# Redesigning a minibinder for a putative restriction endonuclease domain

The binder covers a surface with two kinds of chemistry: a hydrophobic patch of leucine, isoleucine, methionine, proline and tyrosine side chains, and a neighboring region rich in arginine. This surface belongs to a putative restriction endonuclease domain-containing protein from Actinomycetes.

Target sequence: MAAVRDSAELDRMFDDLEHLNLPADYRVEIIEGEIIMNPQRKVHSKIIQLLTMALTDALGRKANILWDVRVDFPGYLNGFAPDVALVKDGAEEDEAGNHDYRDVEFVAEVVSRGSRRADYEAKLNVYAVAGVPTYLIADPKSGLVHVHHDPREGKYTDEVVYTFGSTFTLPYPEVTIDTSDWPRDHRASRT

Starting binder, 65 residues: QDFNVDFSGISLEFLEKLLKAFERNIEEHESDIDDSDDDEDYEDLEEFKKFVKFIKKEIEKREKQ

Predicted starting complex, target first:
């Protein structure tokens, strides 16, 4: 099902959220029609910064990298704001300024303490159904990076797990990620 | 900066979804609280509880109308 069919209802829901004047450091998404919100953390922001720098270093300063920008995905009322999204070169925005999910080539989500289930379950399914070639989950609590790739029939067929501190190359786009400086969530850490 | 929550123009159905979102965050944080060594988790939990109070008051107000 194309996400375009539900975009007016998504727009209304996001307009209502903006009207409420929620604290500025909350990330808000609509996932399968449910409102999902989580506070942001410094660990979360630092990983996004480092990942965005790695993408820029590999792909160039003109690479179309978005962070915290709404993209609507297929299924029932899916308006996500990926922590990092890479959009293909030359992709056009619609009249409202929104990107088409079909142009999203890579997504990364950095897990917060209150959002693990959404990142590992709901979003994994939706990104695979949308055909996003590569989905990276950075989990500072566990110290693991999950790289999902090759979506087929609504499921990723490939997953490789790395530890924070390792260096690896994404299957697509071909970008080398050095996680040596990625901070841990210190729940179990003495870093 | 204190909360200044304005529910004008927001449907009851949306308020109920918003309440569910904050209640979910409370449940997730309370289930993890013994594992947390971060003061921000406790501050977030208190903030979520404040929003739940505001939302419940608005829902009750509309039910009296």
């Amino acid at each position: 099902m194309a996400a375009v069919r539900d975009s007016a209802e998504l727009d209304r829901m996001f307009d209502d959220l903006e009207h409420l004047n929620l604290p500025a450091d909350y990330r808000v998404e609509i996932i399968e029609g449910e409102i999902i919100m989580n506070p942001q953390r410094k660990v979360h922001s630092k990983i996004i910064q480092l990942l965005t720098m790695a993408l820029t270093d590999a792909l160039g300063r003109k690479a179309n990298i978005l962070w915290d920008v709404r993209v609507d995905f297929p299924g029932y009322l899916n308006g996500f704001a990926p922590d990092v999204a890479l959009v293909k070169d030359g992709a056009e925005e619609d009249e409202a300024g929104n990107h088409d999910y079909r142009d999203v080539e890579f997504v990364a989500e950095v897990v917060s303490r209150g959002s693990r289930r959404a990142d590992y379950e709901a979003k994994l399914n939706v990104y695979a159904v949308a055909g996003v070639p590569t989905y990276l989950i950075a989990d500072p609590k566990s110290g693991l990076v999950h790289v999902h790739h090759d979506p087929r029939e609504g499921k990723y067929t490939d997953e490789v797990v790395y530890t924070f501190g390792s260096t690896f190359t994404l299957p697509y786009p071909e970008v080398t990620i050095d996680t040596s400086d990625w901070p841990r969530d210190h729940r179990a850490s003495r870093t | 900066q204190d909360f200044n929550v304005d529910f004008s123009g927001i449907s009851l159905e949306f308020l109920e979804k918003l309440l569910k979102a904050f209640e979910r965050n409370i449940e997730e944080h309370e289930s993890d609280i013994d594992d947390s060594d971060d003061d921000e988790d406790y501050e977030d939990l208190e903030e979520f509880k404040k929003f739940v109070k505001f939302i419940k008051k608005e829902i009750e107000k509309r039910e009296k109308q």

All structures and binding effects here are inferred by computation, not observed in experiments.

The binder's first helix lies across target I35 and M37, while its second meets target P23, Y26, P39 and R41. An acidic loop joins them. Each mutant is built on and compared with the baseline, the best design so far. Residues belong to the binder unless marked as the target's.

## S36Y

S36, in the connecting loop, only grazes target R187. Our model suggests that S36Y leaves recognition essentially unaffected. The tyrosine finds no lasting partner, although nearby D34 gains a backbone hydrogen bond to target R187. The baseline stays.

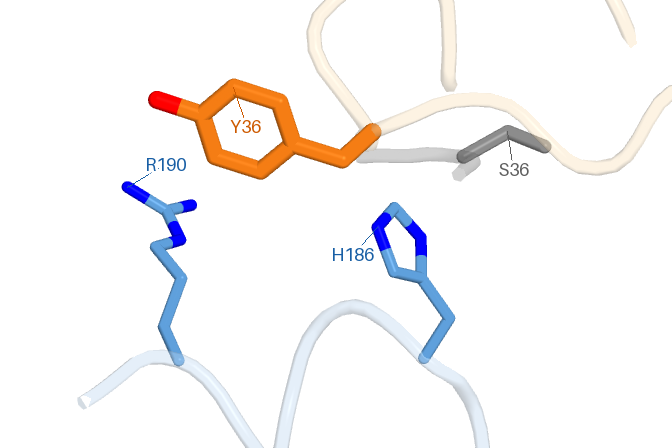
S36Y near target H186 and R190, with the old binder laid onto the new pose; the old side chain is gray, the new one orange and the target's residues blue. Only one of the repeated predictions is pictured each time, with dashes for its possible hydrogen bonds; the text goes by what most predictions agree on, which may be fewer bonds.

## N4E, F7L, S8E and D32A

Of these loop residues, only F7 makes firm contact, against target L20. When the changes are modeled, the complex is about as stable as before. L7 hardly reaches that leucine, and E40 and D44 lose their salt bridges to target R41, so these contacts seem dispensable here. The mutant is set aside.

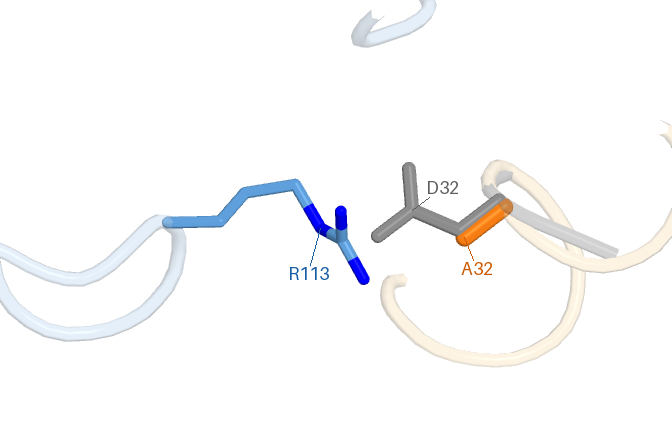
D32A near target R113, with the old binder laid onto the new pose.

## I10Y, F22I, D35Q and D37Q

I10 rests on target D16 and L20, and F22, in the first helix, on target Y26 and M37. Neither loop aspartate has a steady partner. This mutant's predicted affinity probably stays level with the baseline, which is retained. Y10 keeps the same partners. I22 largely withdraws, but A21 now meets target M37, perhaps compensating.

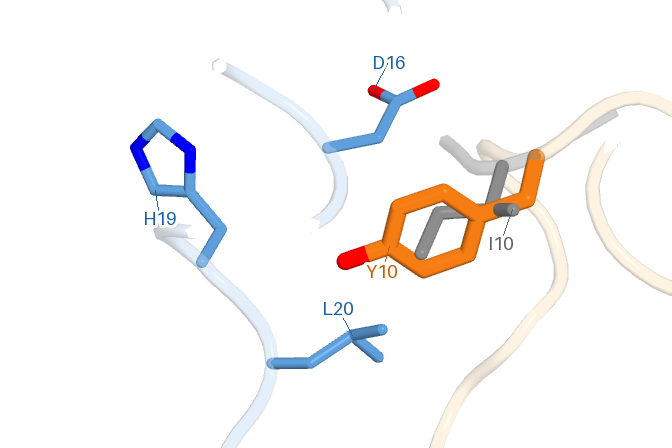
I10Y beside target D16, H19 and L20.

## H29Y

H29, late in the first helix, brushes target R41 and G114. Checked in silico, H29Y looks like an upgrade. The tyrosine lies against target R113, and L18 gains contact with target M37. A broad aromatic ring suits arginine's flat, charged end, which may explain the gain. This mutant becomes the baseline.

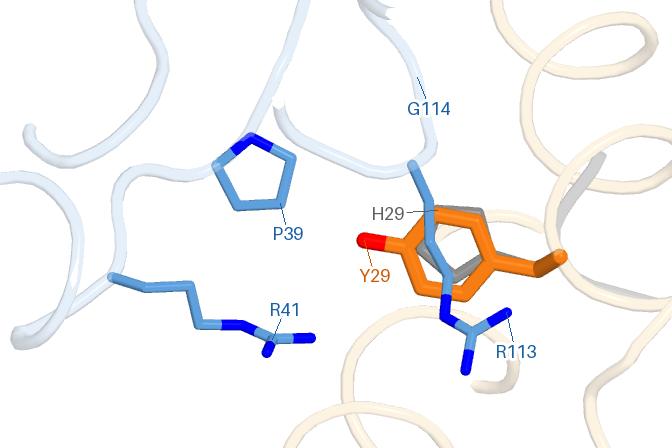
H29Y among target P39, R41, R113 and G114.

## K20R, F22I, N25K and E28L

Along the first helix, K20 pairs with target E34, F22 touches target M37, N25 hydrogen-bonds to that methionine's backbone, and E28 skims target R113. Our model suggests that these changes hinder recognition, so they are dropped.

R20 and K25 preserve the polar bonds, and L28 meets target R113. However, I22 pulls back, L18 loses target L20 and M37, and R24 loses its hydrogen bond to the backbone of target I35. The helix may sit less snugly, though no one change can be blamed.

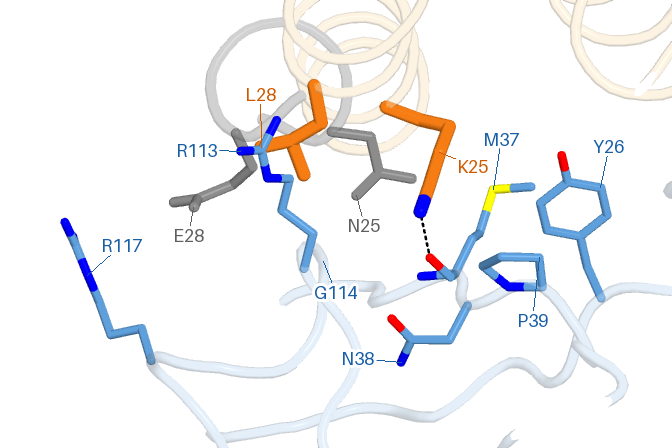
N25K and E28L with target Y26, M37, N38, P39, R113, G114 and R117.

## D6N, L18Y, D35M and E47I

L18 nestles against target L20 and M37, and E47, in the second helix, hydrogen-bonds to target Y26. Both aspartates make only glancing contact. When this mutant is modeled, the complex is strongly destabilized, and the baseline stands.

Y18 hydrogen-bonds to target D16, while F14 shifts away from target D16, L17 and I35. I47 trades target Y26 for P23. One plausible reading is that the bulky tyrosine crowds its neighbor out of the hydrophobic patch.

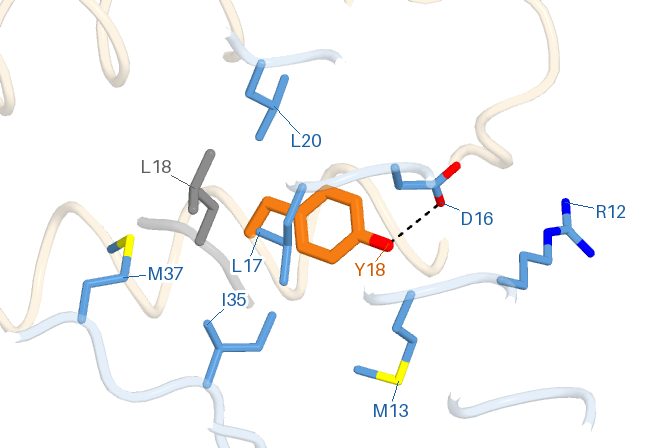
L18Y amid target R12, M13, D16, L17, L20, I35 and M37.

## N25D, E28D, E47D and F51I

N25 and E47 hydrogen-bond to target M37 and Y26, respectively, E28 lies near target R113, and F51 covers target L22 and P23. The mutant's predicted affinity probably sinks far below the baseline, and it is discarded.

D25 keeps its bond and D28 pairs with target R117, but the shorter D47 and I51 scarcely reach their partners. K17 and L18 also lose contacts. Weaker packing along both helices may outweigh the new salt bridge.

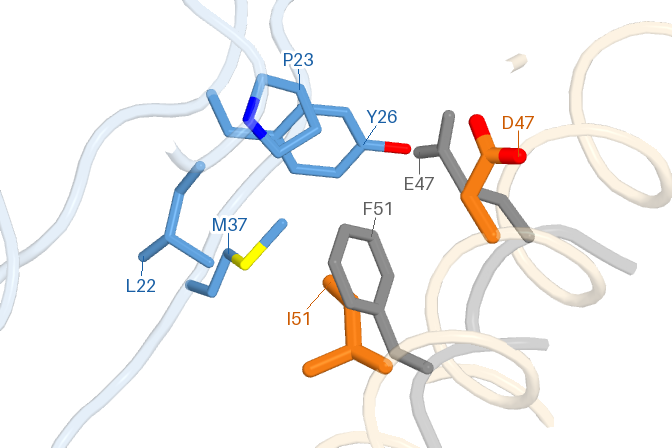
F51I and E47D facing target L22, P23, Y26 and M37.

## F14L, K17L, S36Y and F51M

F14 sits against target M13, D16, L17 and I35. K17 touches target I35 and hydrogen-bonds to the backbone of target G33. S36 grazes target R113 and R187, and F51 covers target L22 and P23. In silico, the combination looks like an upgrade, and it becomes the baseline.

L14 retains all of phenylalanine's partners, L17 offers target I35 a nonpolar neighbor, and M51 holds target L22. Y36 now settles against target K141, D185, H186 and R187, hydrogen-bonding to the last. This new foothold may help, but S36Y alone made no difference earlier, so any benefit probably depends on Y29 or the accompanying changes.

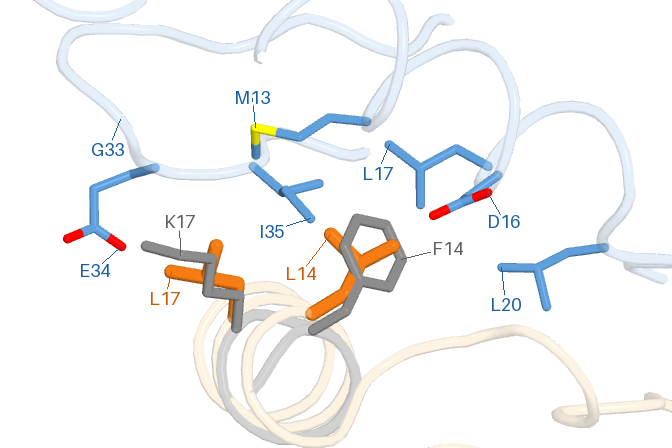
F14L and K17L against target M13, D16, L17, L20, G33, E34 and I35.

## D35E

D35 now makes a backbone hydrogen bond with target A188 and a salt bridge with target R190. Our model suggests that D35E has little effect on recognition. The backbone bond survives and the salt bridge does not, implying that the latter adds little. The baseline is unchanged.

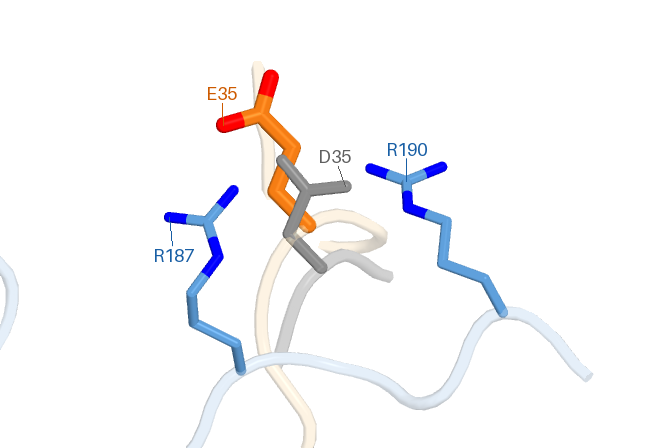
D35E near target R187 and R190.

## V5L

V5, in the N-terminal tail, lightly touches target L20, N21 and L22. With V5L modeled, the complex is essentially unaffected. Leucine touches the same residues just as lightly, so its extra carbon apparently buries little. Valine stays.

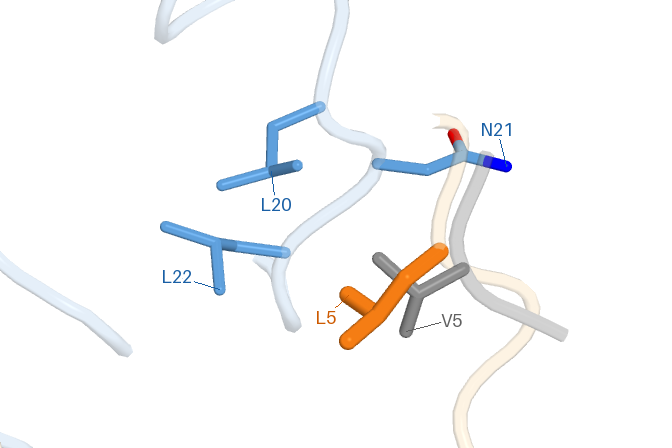
V5L beside target L20, N21 and L22.

## F3P

F3, also in the tail, rests on target P23. The F3P mutant's computed affinity probably matches the baseline. Proline makes no steady contact, and E47 loses its packing against target P23 and Y26, suggesting that this edge is forgiving. The change is not kept.

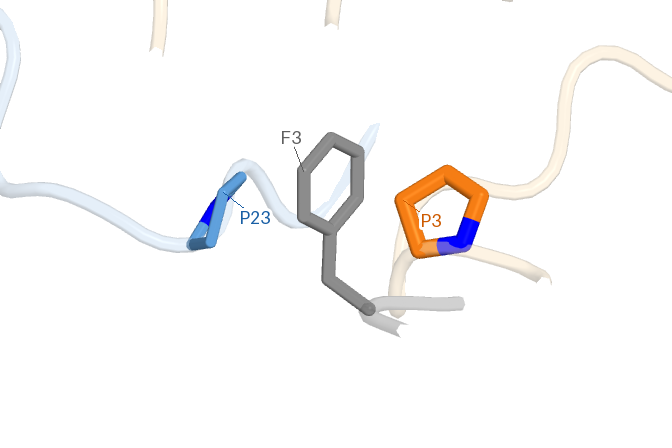
F3P near target P23.

## I10N, L14Q, Y29M and Y36Q

I10 and L14 cover the hydrophobic patch, Y29 engages target R41 and R113, and Y36 lies against target K141 and D185 through R187. Checked in silico, this set looks like a severe downgrade and is rejected. No reliable binding pose emerges, so new contacts cannot be described. Putting polar amides on the patch while removing both rings may weaken several anchors at once.

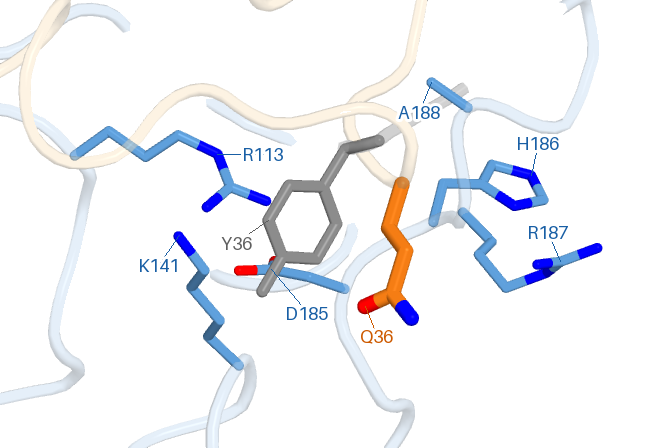
Y36Q with target R113, K141, D185, H186, R187 and A188.

## F22L, D32E, E40Q and F48L

F22 and F48 flank target Y26, also touching target M37 and P39, respectively. D32 pairs with target R113, and E40 brushes target R41. Our model suggests that these changes greatly hinder recognition, so the baseline holds.

L22 loses target Y26, L48 barely reaches it, and E32 and Q40 have no steady partners. Since a smaller residue at position 22 was tolerated once, shrinking F48, or both rings together, is the likelier cause, though the lost salt bridge may contribute.

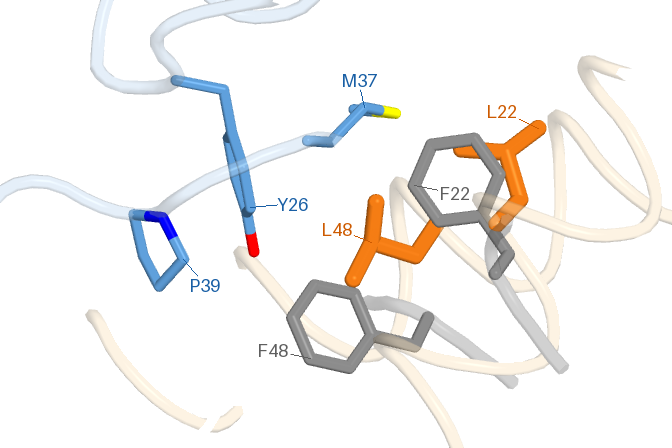
F22L and F48L around target Y26, M37 and P39.

## D35E and E47T

D35 bonds to target A188 and R190, while E47 contacts target P23 and hydrogen-bonds to target Y26. When the pair is modeled, stability hardly moves, and neither change is kept. E35 again retains only the backbone bond, T47 touches only target P23, and E28 gains a salt bridge to target R117. Losing the bond to target Y26 therefore seems insufficient to explain the earlier setbacks involving position 47.

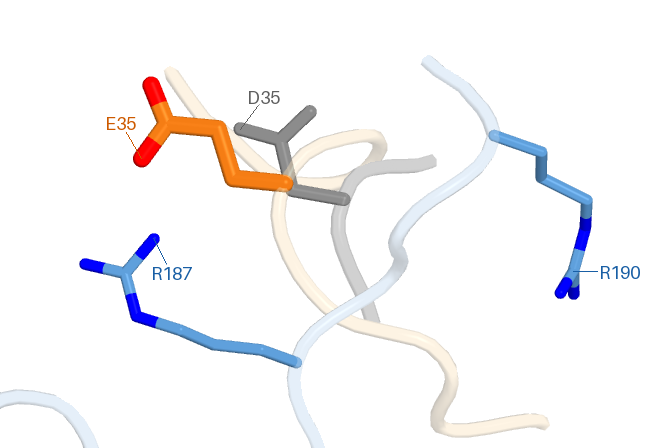
D35E alongside target R187 and R190.

## E40Q

E40, early in the second helix, just reaches target R41. The E40Q mutant's predicted affinity probably remains level with the baseline. Glutamine leans against that arginine, suggesting that a charge is optional here. The baseline keeps E40.

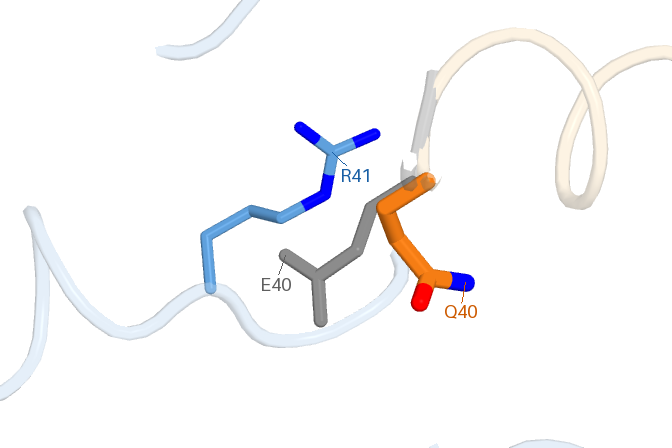
E40Q beside target R41.

## I10L and D37N

I10 contacts target D16 and L20, while D37 touches target A188 and makes a backbone hydrogen bond with target H186. In silico, the pair looks like a wash and is left behind. L10 preserves the packing, as expected of a similar hydrophobe. N37 loses the backbone bond with little apparent cost.

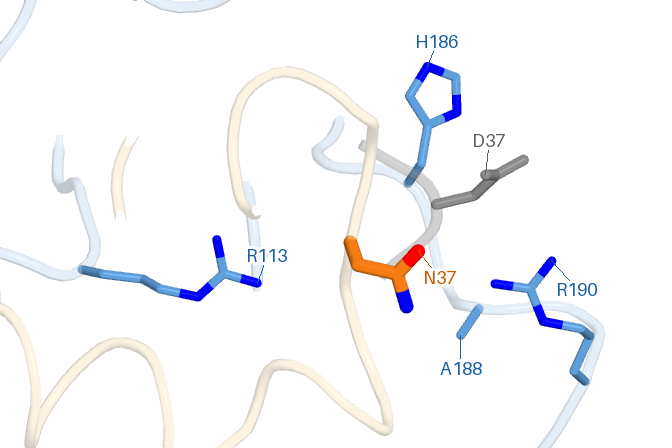
D37N near target R113, H186, A188 and R190.

## D35E and D44F

D35 bonds to target A188 and R190. D44, in the second helix, lies on target P39 and forms a salt bridge with target R41. Our model suggests that these changes enhance recognition, and both are carried forward.

F44 gives up the salt bridge but spans target A24 and P39, while E35 keeps its backbone bond. E40 also gains a hydrogen bond to the backbone of target K42. Because D35E alone was neutral, D44F probably supplies the gain by placing a nonpolar ring on a nonpolar surface.

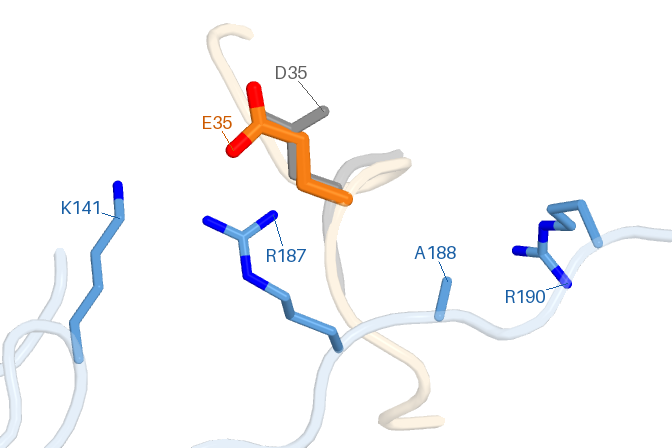
D35E with target K141, R187, A188 and R190.

## The resulting design

This last mutant is the best overall. It carries F14L, K17L, H29Y, D35E, S36Y, D44F and F51M, and is predicted to bind far better than the starting design, with a confidently modeled interface.

Final binder: QDFNVDFSGISLELLELLLKAFERNIEEYESDIDEYDDDEDYEFLEEFKKMVKFIKKEIEKREKQ

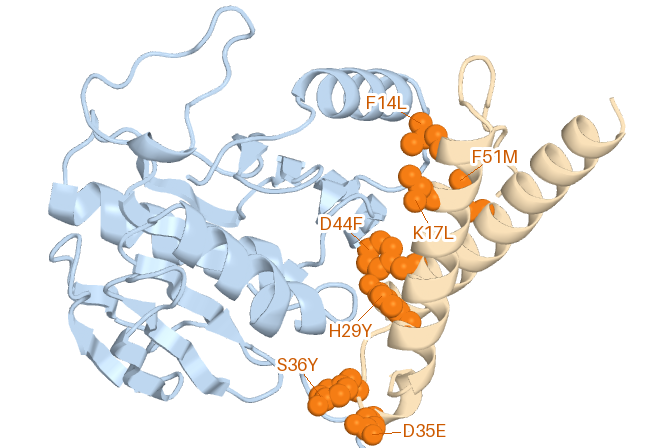
The final complex, with the target pale blue, the binder pale orange and side chains that differ from the start as orange spheres.

## What this target wants

The predictions favor continuous nonpolar cover from target M13, L17 and L20 across I35 and M37. Leucines at binder positions 14, 17 and 18 suit it, and position 10 accepts isoleucine, leucine or tyrosine. Phenylalanines at 22, 44 and 48 cover target A24, Y26 and P39, with M51 on target L22. R24 and N25 add hydrogen bonds to the target's backbone.

On the basic region, the predictions favor tyrosine at 29, against target R113. A tyrosine at 36 can reach target D185 through R187, though its value depends on context. Small changes in the tail and at positions 35, 37 and 40 matter little, and several salt bridges appear expendable.

The predictions disfavor combinations that make positions 10 and 14 polar, enlarge 18, shorten 47 and 51 together, or shrink both 22 and 48. Each warning comes from changes tested in groups, so individual responsibility remains uncertain.